A nanobody against molybdenum cofactor cytidylyltransferase

The surface covered by our nanobody was a mixed patch on molybdenum cofactor cytidylyltransferase from a Clostridia bacterium. Picture two arginines in helix, a pair of glutamates on a loop, a cysteine, a tyrosine and another glutamate on strands, and a second loop with an accessible glycine backbone. Every structure and outcome here was predicted by computer, and none was measured.

The target sequence was: MIATVILAAGQASRMGSLKQLMPWGNKTILGRTVEIFQQAGAEPIFVIVGNQASEIKKKLGDLDVIWVHNPDFEQGMSSSIHAGIRALSQETEAVLLALGDLPLLSADTVNKMVNTFRQGRHRILVPCYQGKTGHPVIFAKELFPKLLELRGDQGARRLIRENEEQVCYLEVDDPGICLDIDDPQTYAKLLPLKEECSNAGLD

The nanobody began as: QVQLQESGGGLVQAGGSLRLSCAASGNLSNFVRIGWYRQAPGKEREFVAAIFNDGGTKYADSVKGRFTISRDNAKNTVYLQMNSLKPEDTAVYYCASKPYNYWGQGTQVTVSS

This is the structural model for those sequences.
């Protein structure tokens, strides 16, 4: 079983507002991101919240996800990764680790990643587009102790580099793996594409 | 398909230097990384060094401080500068890409004692 963990606990200080709930068509940034993983059949889906968790769950509570509250979110991204890994069942064989701000990701990409991981013997699977690595990333259960060793604002990038020979880089025709919504300029530039991107790749 | 071609191997005395080249027939920037591997007779192929599209590098412990990997995107070429060579560095050296696992034909490096 491969479980999905969506990291949505952080403060978006560069955005000036609660990024997870910013509009994206008829949904929010987080709501659209969750929908992509649902469309890919990447269940169970855990959503890690921290900053303003009550407001997020109030607005998005109808989503068919497992909400996980990380009260330690100010200690950095590693604390949210820890919360996600600790919430997984013992039967979980791998985690699909995702950001909560990837509304342009293709569900077909997620499906291809899961299928490729199940058929391979690699311990880490990283999507890439034209030489650029992106998200989500799949980690086998054997790497969960290493994910729990991350500290501060460390994401999984260091772990990927340290285990590089065990990494499968999967080329996908999906720039959405790299199009996280991190600042107002990116939000403004990509927002006009939302209706076309729900069923198509970006260039 | 991209082809990788190694060059620069040869015979050198211990303590000497060589520079290997890995020339790609296509755009190197479309790969996440290019790596060097080596295989001595009767041994398994082992990782030597890698350079990533973001500029990062990685080295095997046995070559750290002696070998330097670099790239020239305009020439679609990756280089391995090998200093302070030891007889234990004797092997066929291969370059390989990720993704796609394209491999070169290999170049022989022989370090005499």
């Amino acid at each position: 079983m491969i479980a999905t963990v969506i990291l949505a606990a952080g403060q978006a200080s560069r955005m000036g507002s609660l990024k997870q709930l910013m509009p994206w068509g008829n949904k929010t940034i987080l709501g659209r991101t969750v929908e992509i993983f649902q469309q890919a059949g990447a269940e169970p889906i855990f959503v890690i919240v921290g900053n303003q968790a009550s407001e997020i769950k109030k607005k998005l509570g109808d989503l068919d996800v497992i909400w996980v509250h990380n009260p330690d979110f100010e200690q950095g991204m590693s604390s949210s990764i820890h919360a996600g890994i600790r919430a997984l069942s013992q039967e979980t064989e791998a985690v699909l680790l995702a950001l909560g701000d990837l509304p342009l990701l293709s569900a077909d990409t997620v499906n291809k990643m899961v299928n490729t991981f199940r058929q391979g013997r690699h311990r880490i699977l990283v999507p890439c587009y034209q030489g650029k690595t992106g998200h989500p990333v799949i980690f086998a259960k054997e790497l969960f102790p290493k994910l729990l060793e991350l500290r501060g604002d460390q994401g999984a990038r260091r772990l990927i580099r340290e285990n590089e020979e065990q990494v499968c880089y999967l080329e996908v025709d999906d720039p959405g793996i790299c199009l996280d919504i991190d600042d107002p300029q990116t939000y403004a530039k990509l927002l006009p594409l939302k209706e076309e991107c729900s069923n198509a790749g970006l260039d | 398909q991209v082809q990788l071609q190694e060059s620069g191997g040869g015979l050198v005395q211990a303590g000497g230097s060589l520079r290997l080249s890995c020339a790609a027939s296509g755009n190197l920037s479309n790969f996440v990384r290019i790596g060097w591997y080596r295989q001595a007779p009767g041994k398994e192929r082992e990782f030597v060094a890698a350079i990533f599209n973001d500029g990062g590098t990685k080295y095997a412990d046995s070559v750290k401080g002696r070998f330097t990997i670099s790239r020239d995107n305009a020439k679609n070429t990756v280089y391995l500068q090998m200093n302070s060579l030891k007889p234990e560095d004797t092997a066929v050296y291969y370059c390989a890409s990720k993704p796609y696992n394209y491999w070169g034909q290999g170049t022989q490096v022989t370090v005499s004692s």

I numbered each chain sequentially, without an antibody scheme. In the binder's CDR1, N30 made a backbone-to-backbone hydrogen bond with target G131, V32 nestled against C128, G131, T133 and Y169, and R33 formed salt bridges with E164 and E165. In CDR2, F52 lay against target R161 and E164, N53 hydrogen-bonded to the G131 backbone, and D54 paired with R157 and R161.

In CDR3, K98 formed a salt bridge with target E164, hydrogen-bonded to the backbones of E164 and V167, and leaned on Y169. Beside it, P99 rested on target C128 and Y169, and Y100 on E171. The binder's framework residues Y37 and F47 both reached target E165. This was our first working design, meaning the best so far, on which the next substitutions were made.

Design 1. The substitution R33->Y in CDR1 left predicted binding about the same. Tyrosine still lay against target E164 but gave up both salt bridges, while binder K58 picked one up with E165. That new pairing may have offset the missing charge. The working design kept R33.

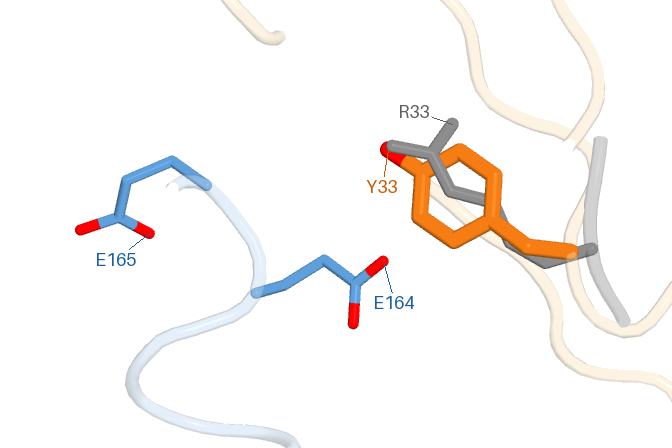
R33->Y beside target E164 and E165, with the old side chain in gray, the new one in orange and target residues in blue. Throughout, dashed lines are the polar contacts of just the one model drawn; the text counts only contacts that most of the models share.

Design 2. Also in CDR1, N30->R brought a predicted gain. Either residue made the same backbone hydrogen bond with target G131, and the new contact appeared elsewhere, as a hydrogen bond from binder Y100 to target E171. The contacts at position 30 itself did not explain the gain. R30 entered the working design.

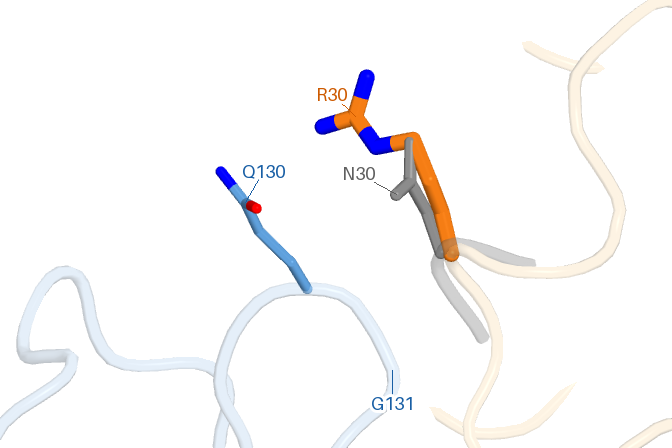
N30->R with target Q130 and G131.

Design 3. In CDR2, F52->Y was computed to be unfavorable. The ring stayed against target R161 and E164, and its new hydroxyl added a hydrogen bond to E164. Nothing in those contacts accounted for the loss, a reminder that an extra hydrogen bond need not improve an interface. F52 stayed.

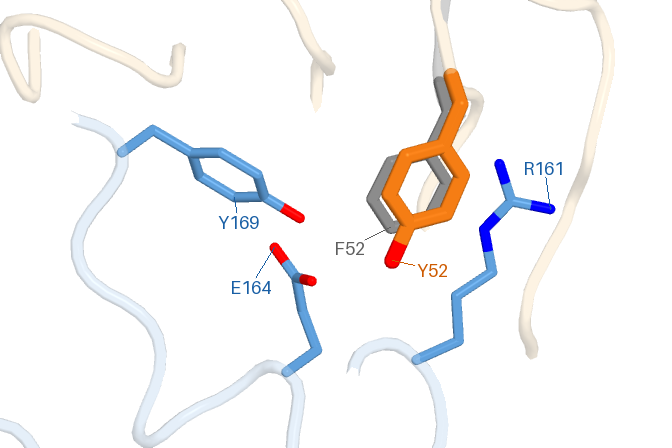
F52->Y among target R161, E164 and Y169.

Design 4. Pairing S29->R in CDR1 with P99->Y in CDR3 gave a large predicted loss. S29 had only grazed target Q130 and G131, whereas P99 had sat against C128 and Y169. The variant could not be placed reliably, so its contacts were unknown. Replacing a compact, rigid proline with a bulky ring may have spoiled the fit, though the two substitutions were not separated. Neither was kept.

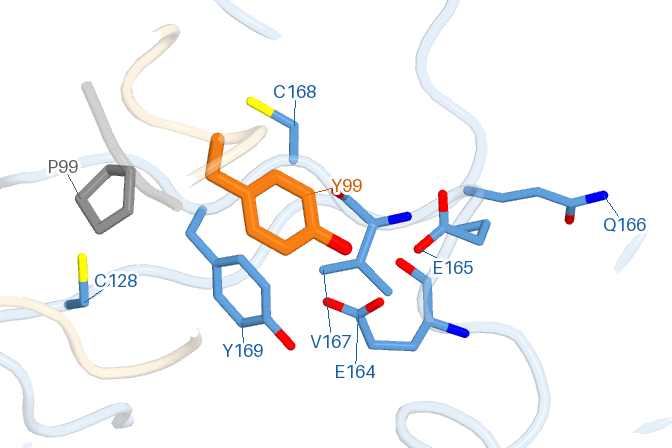
P99->Y laid onto the earlier design's pose, with target C128 and the stretch from E164 to Y169.

Design 5. The CDR1 substitutions V32->L and R33->H were together computed to be strongly unfavorable. Valine had fitted among target C128, G131, T133 and Y169, and arginine had paired with E164 and E165. No trustworthy arrangement emerged for the new complex. Perhaps leucine was too long for the valine's niche, but histidine could also have been responsible. Both were dropped.

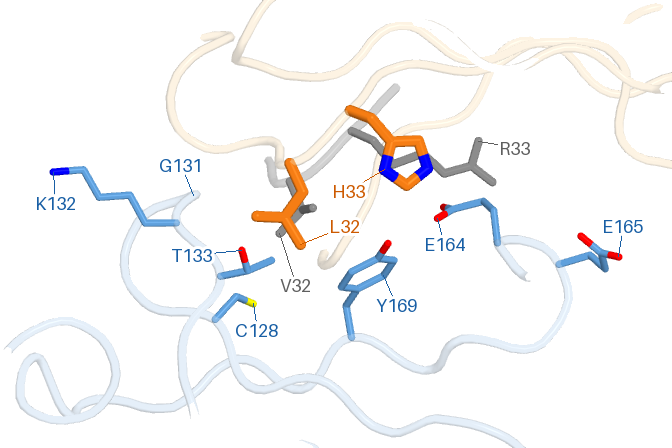
V32->L and R33->H with target C128, G131, T133, E164, E165 and Y169.

Design 6. With R33->L, predicted binding was essentially level. Leucine lost the salt bridges, kept touching target E164 and added contact with Y169, so nonpolar packing may have made up for charge pairing in this setting. The working design was unchanged.

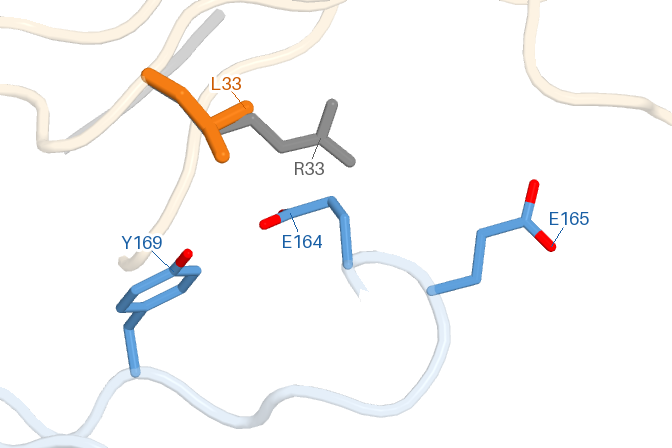
R33->L near target E164, E165 and Y169.

Design 7. K58->R in CDR2 and Y100->H in CDR3 together produced a predicted gain. Lysine had been only at the fringe of the interface in the working design, while arginine lay against target E164 and formed a salt bridge with E165. Histidine still touched E171, without the tyrosine's hydrogen bond. Meanwhile binder R33 lost its packing against E164, and K98 its bond to the V167 backbone. Arginine's broad charged group plausibly suited the acidic loop, but the credit could not be divided. Both substitutions were carried forward.

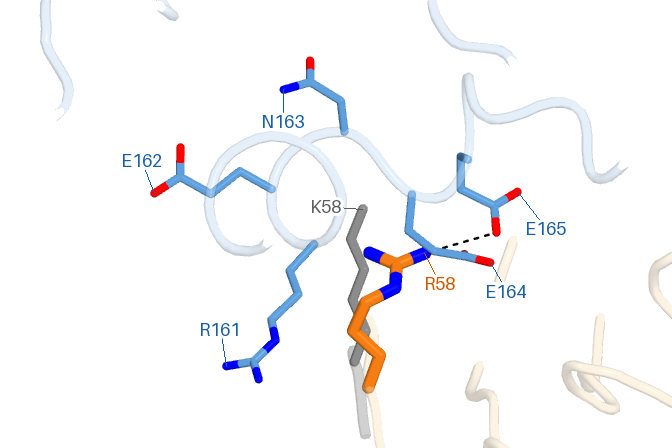
K58->R alongside target residues R161 through E165.

Design 8. Introducing two tryptophans, F31->W in CDR1 and F52->W in CDR2, led to a predicted loss. Position 31 merely brushed target G131 either way. F52 had by then been touching only E164, and W52 added packing with R161 and a hydrogen bond to Y169. Binder K98 also gained contact with E164 and V167. However, binder R33, Y37 and F47 all lost contacts with target E165, which may have outweighed those additions. Both phenylalanines stayed.

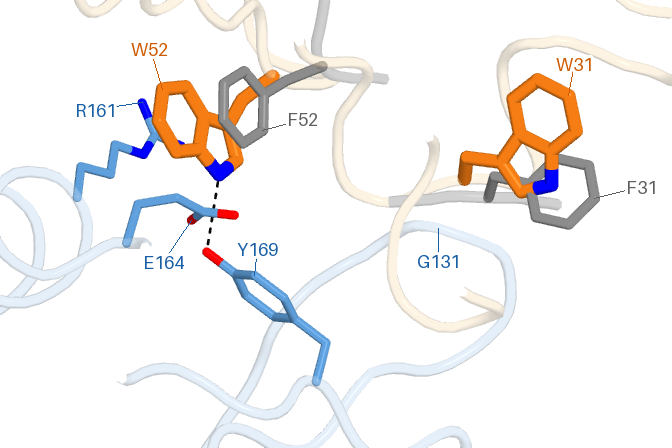
F52->W and F31->W with target G131, R161, E164 and Y169.

Design 9. When F31->H was combined with R58->Y, the predicted loss was large. F31 had hardly met target G131, while R58 had engaged E164 and E165. The variant's position on the target was too uncertain to read. Removing a positive charge beside two glutamates was a reasonable suspect, although an effect of histidine on CDR1 could not be excluded. The working design stood.

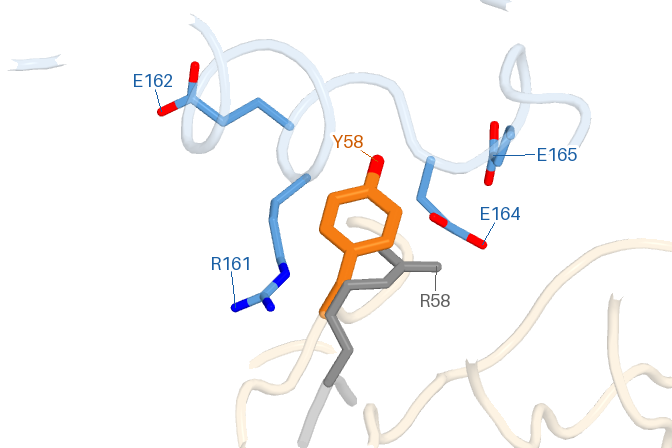
R58->Y facing target R161, E162, E164 and E165.

Design 10. R33->Y returned, now alongside R30, R58 and H100, and was computed to be unfavorable. Tyrosine traded the salt bridges with target E164 and E165 for packing against E164. Binder Y37 and F47 also let go of E165, and K98 lost its bond to the E164 backbone. Unlike in design 1, position 58 was already paired with E165 and perhaps had no further compensation to offer. R33 was retained.

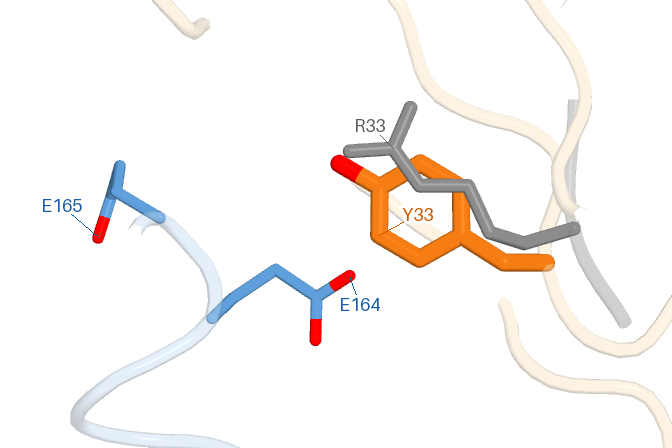
R33->Y next to target E164 and E165.

Design 11. R30->I made no appreciable difference to predicted binding. The backbone hydrogen bond with target G131 survived, and binder K98 regained its bond to the V167 backbone. A main-chain contact can tolerate very different side chains, and the result suggested that the gain in design 2 had not required a positive charge. The working design kept R30.

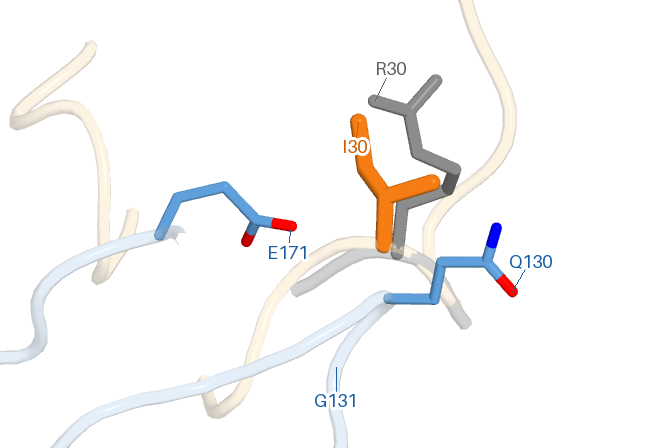
R30->I with target Q130, G131 and E171.

Design 12. Within CDR2, F52->N plus R58->I was computed to be highly unfavorable. Both original residues had rested on target E164, and R58 had also paired with E165. There was no dependable structure of the new complex, but removing an aromatic ring and a charge together probably left the acidic loop poorly held. Neither substitution went forward.

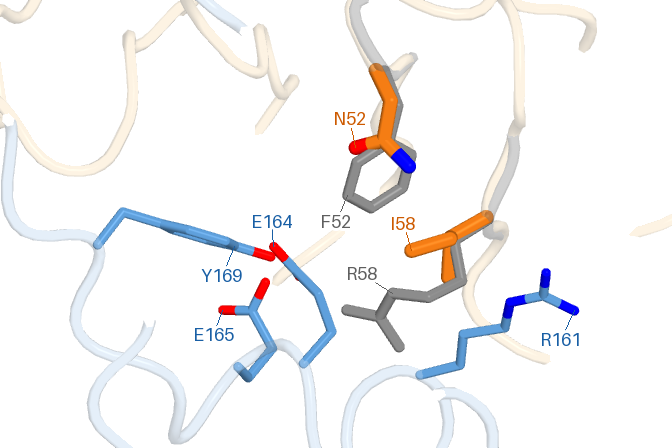
R58->I and F52->N laid onto the earlier design's pose, with target R161, E164, E165 and Y169.

Design 13. Making R33->Y and F52->Y together yielded a predicted gain. Y33 exchanged its predecessor's salt bridges for packing against target E164. Y52 kept the ring's contact with E164, hydrogen-bonded to it and reached R161. Binder Y37 and F47 lost their E165 contacts, and R58 its packing against E164. Recall that Y33 alone had been unfavorable on this same working design, and Y52 alone on an earlier one. The tyrosines seemed to depend on their surroundings, possibly on each other around E164, though the contacts did not show why. Both joined the working design.

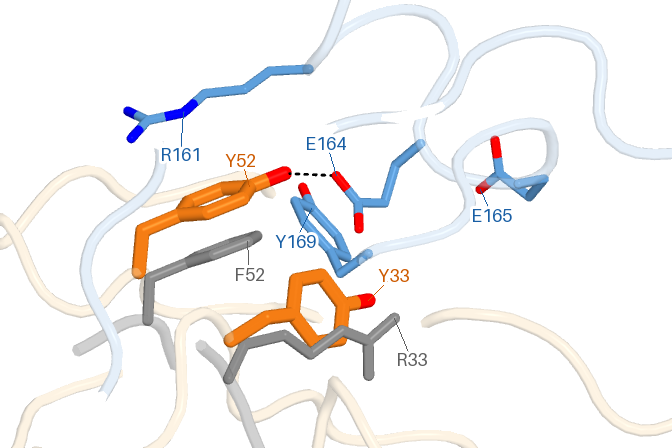
F52->Y and R33->Y with target R161, E164, E165 and Y169.

Design 14. Back in CDR1, F31->L was computed to be roughly neutral. Leucine, like phenylalanine, only skimmed target G131, so the ring probably contributed little to the interface. Binder H100 lost contact with E171 at no evident cost. F31 remained.

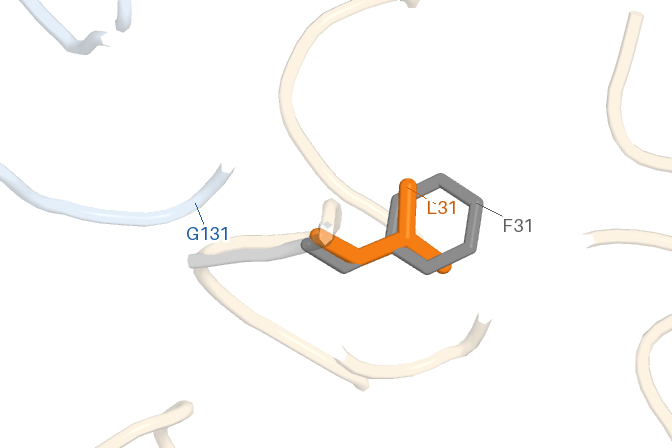
F31->L beside target G131.

Design 15. N53->Y in CDR2 with P99->N in CDR3 resulted in a large predicted loss. Y53 gave up the hydrogen bond to the target's G131 backbone for packing and a hydrogen bond with T133. N99 still touched C128 and bonded to E171, but no longer covered Y169. Binder R30 also lost its G131 bond, and H100 its E171 contact. The new polar contacts were apparently poor replacements for the hold on G131 and Y169. The pair was discarded.

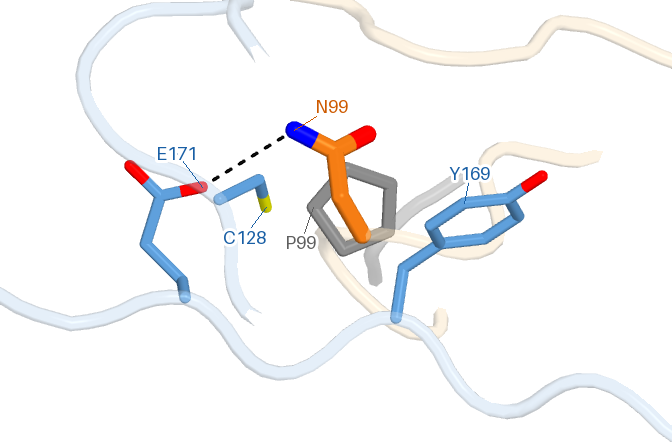
P99->N with target C128, Y169 and E171.

Design 16. The combination of Y33->L and N53->W was computed to be unfavorable. Position 33 shifted its packing from target E164 to Y169. W53 lay along G131 and K132 and hydrogen-bonded to T133, replacing asparagine's bond to the G131 backbone, and binder H100 came away from E171. Either losing that backbone bond or splitting the tyrosine pair could have contributed. The working design kept Y33 and N53.

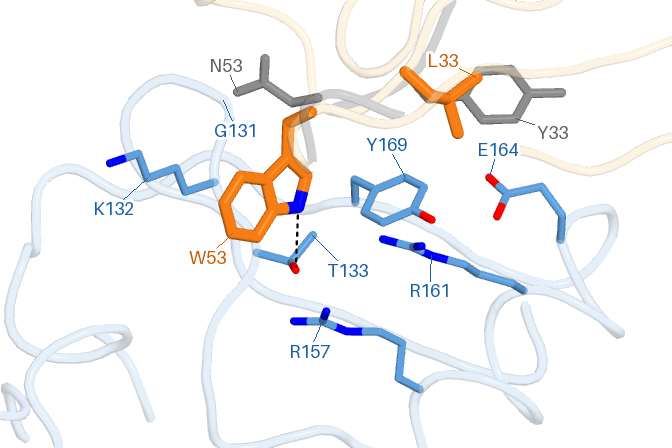
N53->W and Y33->L with target G131, K132, T133, E164 and Y169.

Design 17. For Y33->I together with Y52->S, a large loss was predicted. Both tyrosines had lain against target E164, with Y52 also hydrogen-bonding to it and touching R161. The variant could not be positioned with any confidence. Its smaller side chains presumably failed to cover the same surface, and neither was adopted.

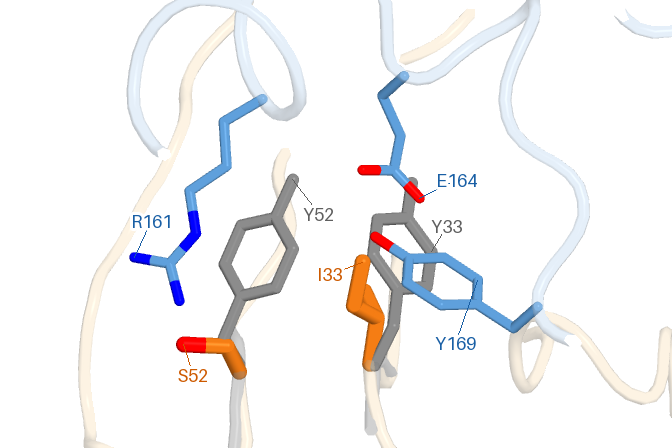
Y52->S and Y33->I laid onto the earlier design's pose, with target R161, E164 and Y169.

The best overall was therefore design 13, carrying N30->R, R33->Y, F52->Y, K58->R and Y100->H. It showed a large predicted gain over the starting nanobody, with moderate confidence in the modelled interface.

Its sequence was: QVQLQESGGGLVQAGGSLRLSCAASGNLSRFVYIGWYRQAPGKEREFVAAIYNDGGTRYADSVKGRFTISRDNAKNTVYLQMNSLKPEDTAVYYCASKPHNYWGQGTQVTVSS

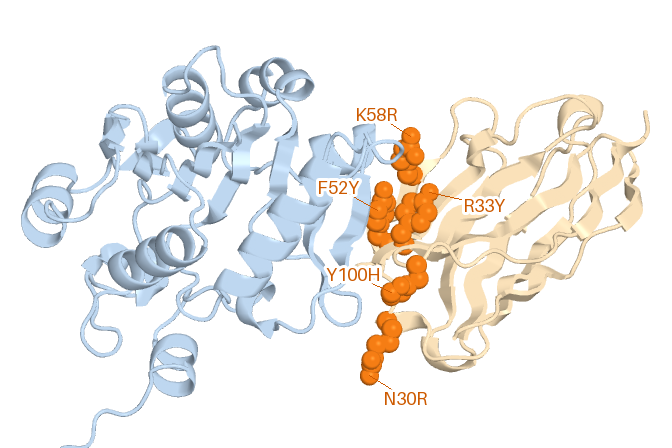
The whole final complex, with the target in pale blue, the binder in pale orange and the side chains that differ from the start as orange spheres.

So what did this target want from a binder? Around its E164, E165 and R161, the predictions favored aromatic packing flanked by positive charge. That meant tyrosines together at binder positions 33 and 52, with R58 pairing with E165 and hydrogen-bonding to the R161 backbone. Binder K98 paired with E164, and D54 with R157 and R161, though neither was ever varied.

Over target C128 and Y169, the predictions favored the binder's compact, nonpolar V32 and P99. At target G131 they favored hydrogen bonds to the backbone, from the small amide of N53 and the main chain of position 30, where arginine and isoleucine served about equally. Binder position 31 accepted leucine, and the contact between H100 and target E171 appeared dispensable.

The predictions argued against enlarging binder positions 32 or 53, replacing P99, putting a small polar residue or tryptophan at 52, and removing the charge at 58, although each of those warnings came from paired substitutions. Above all, they favored judging positions 33, 52 and 58 together, since the same tyrosine at 33 was neutral, unfavorable or part of a gain depending on the residues around it.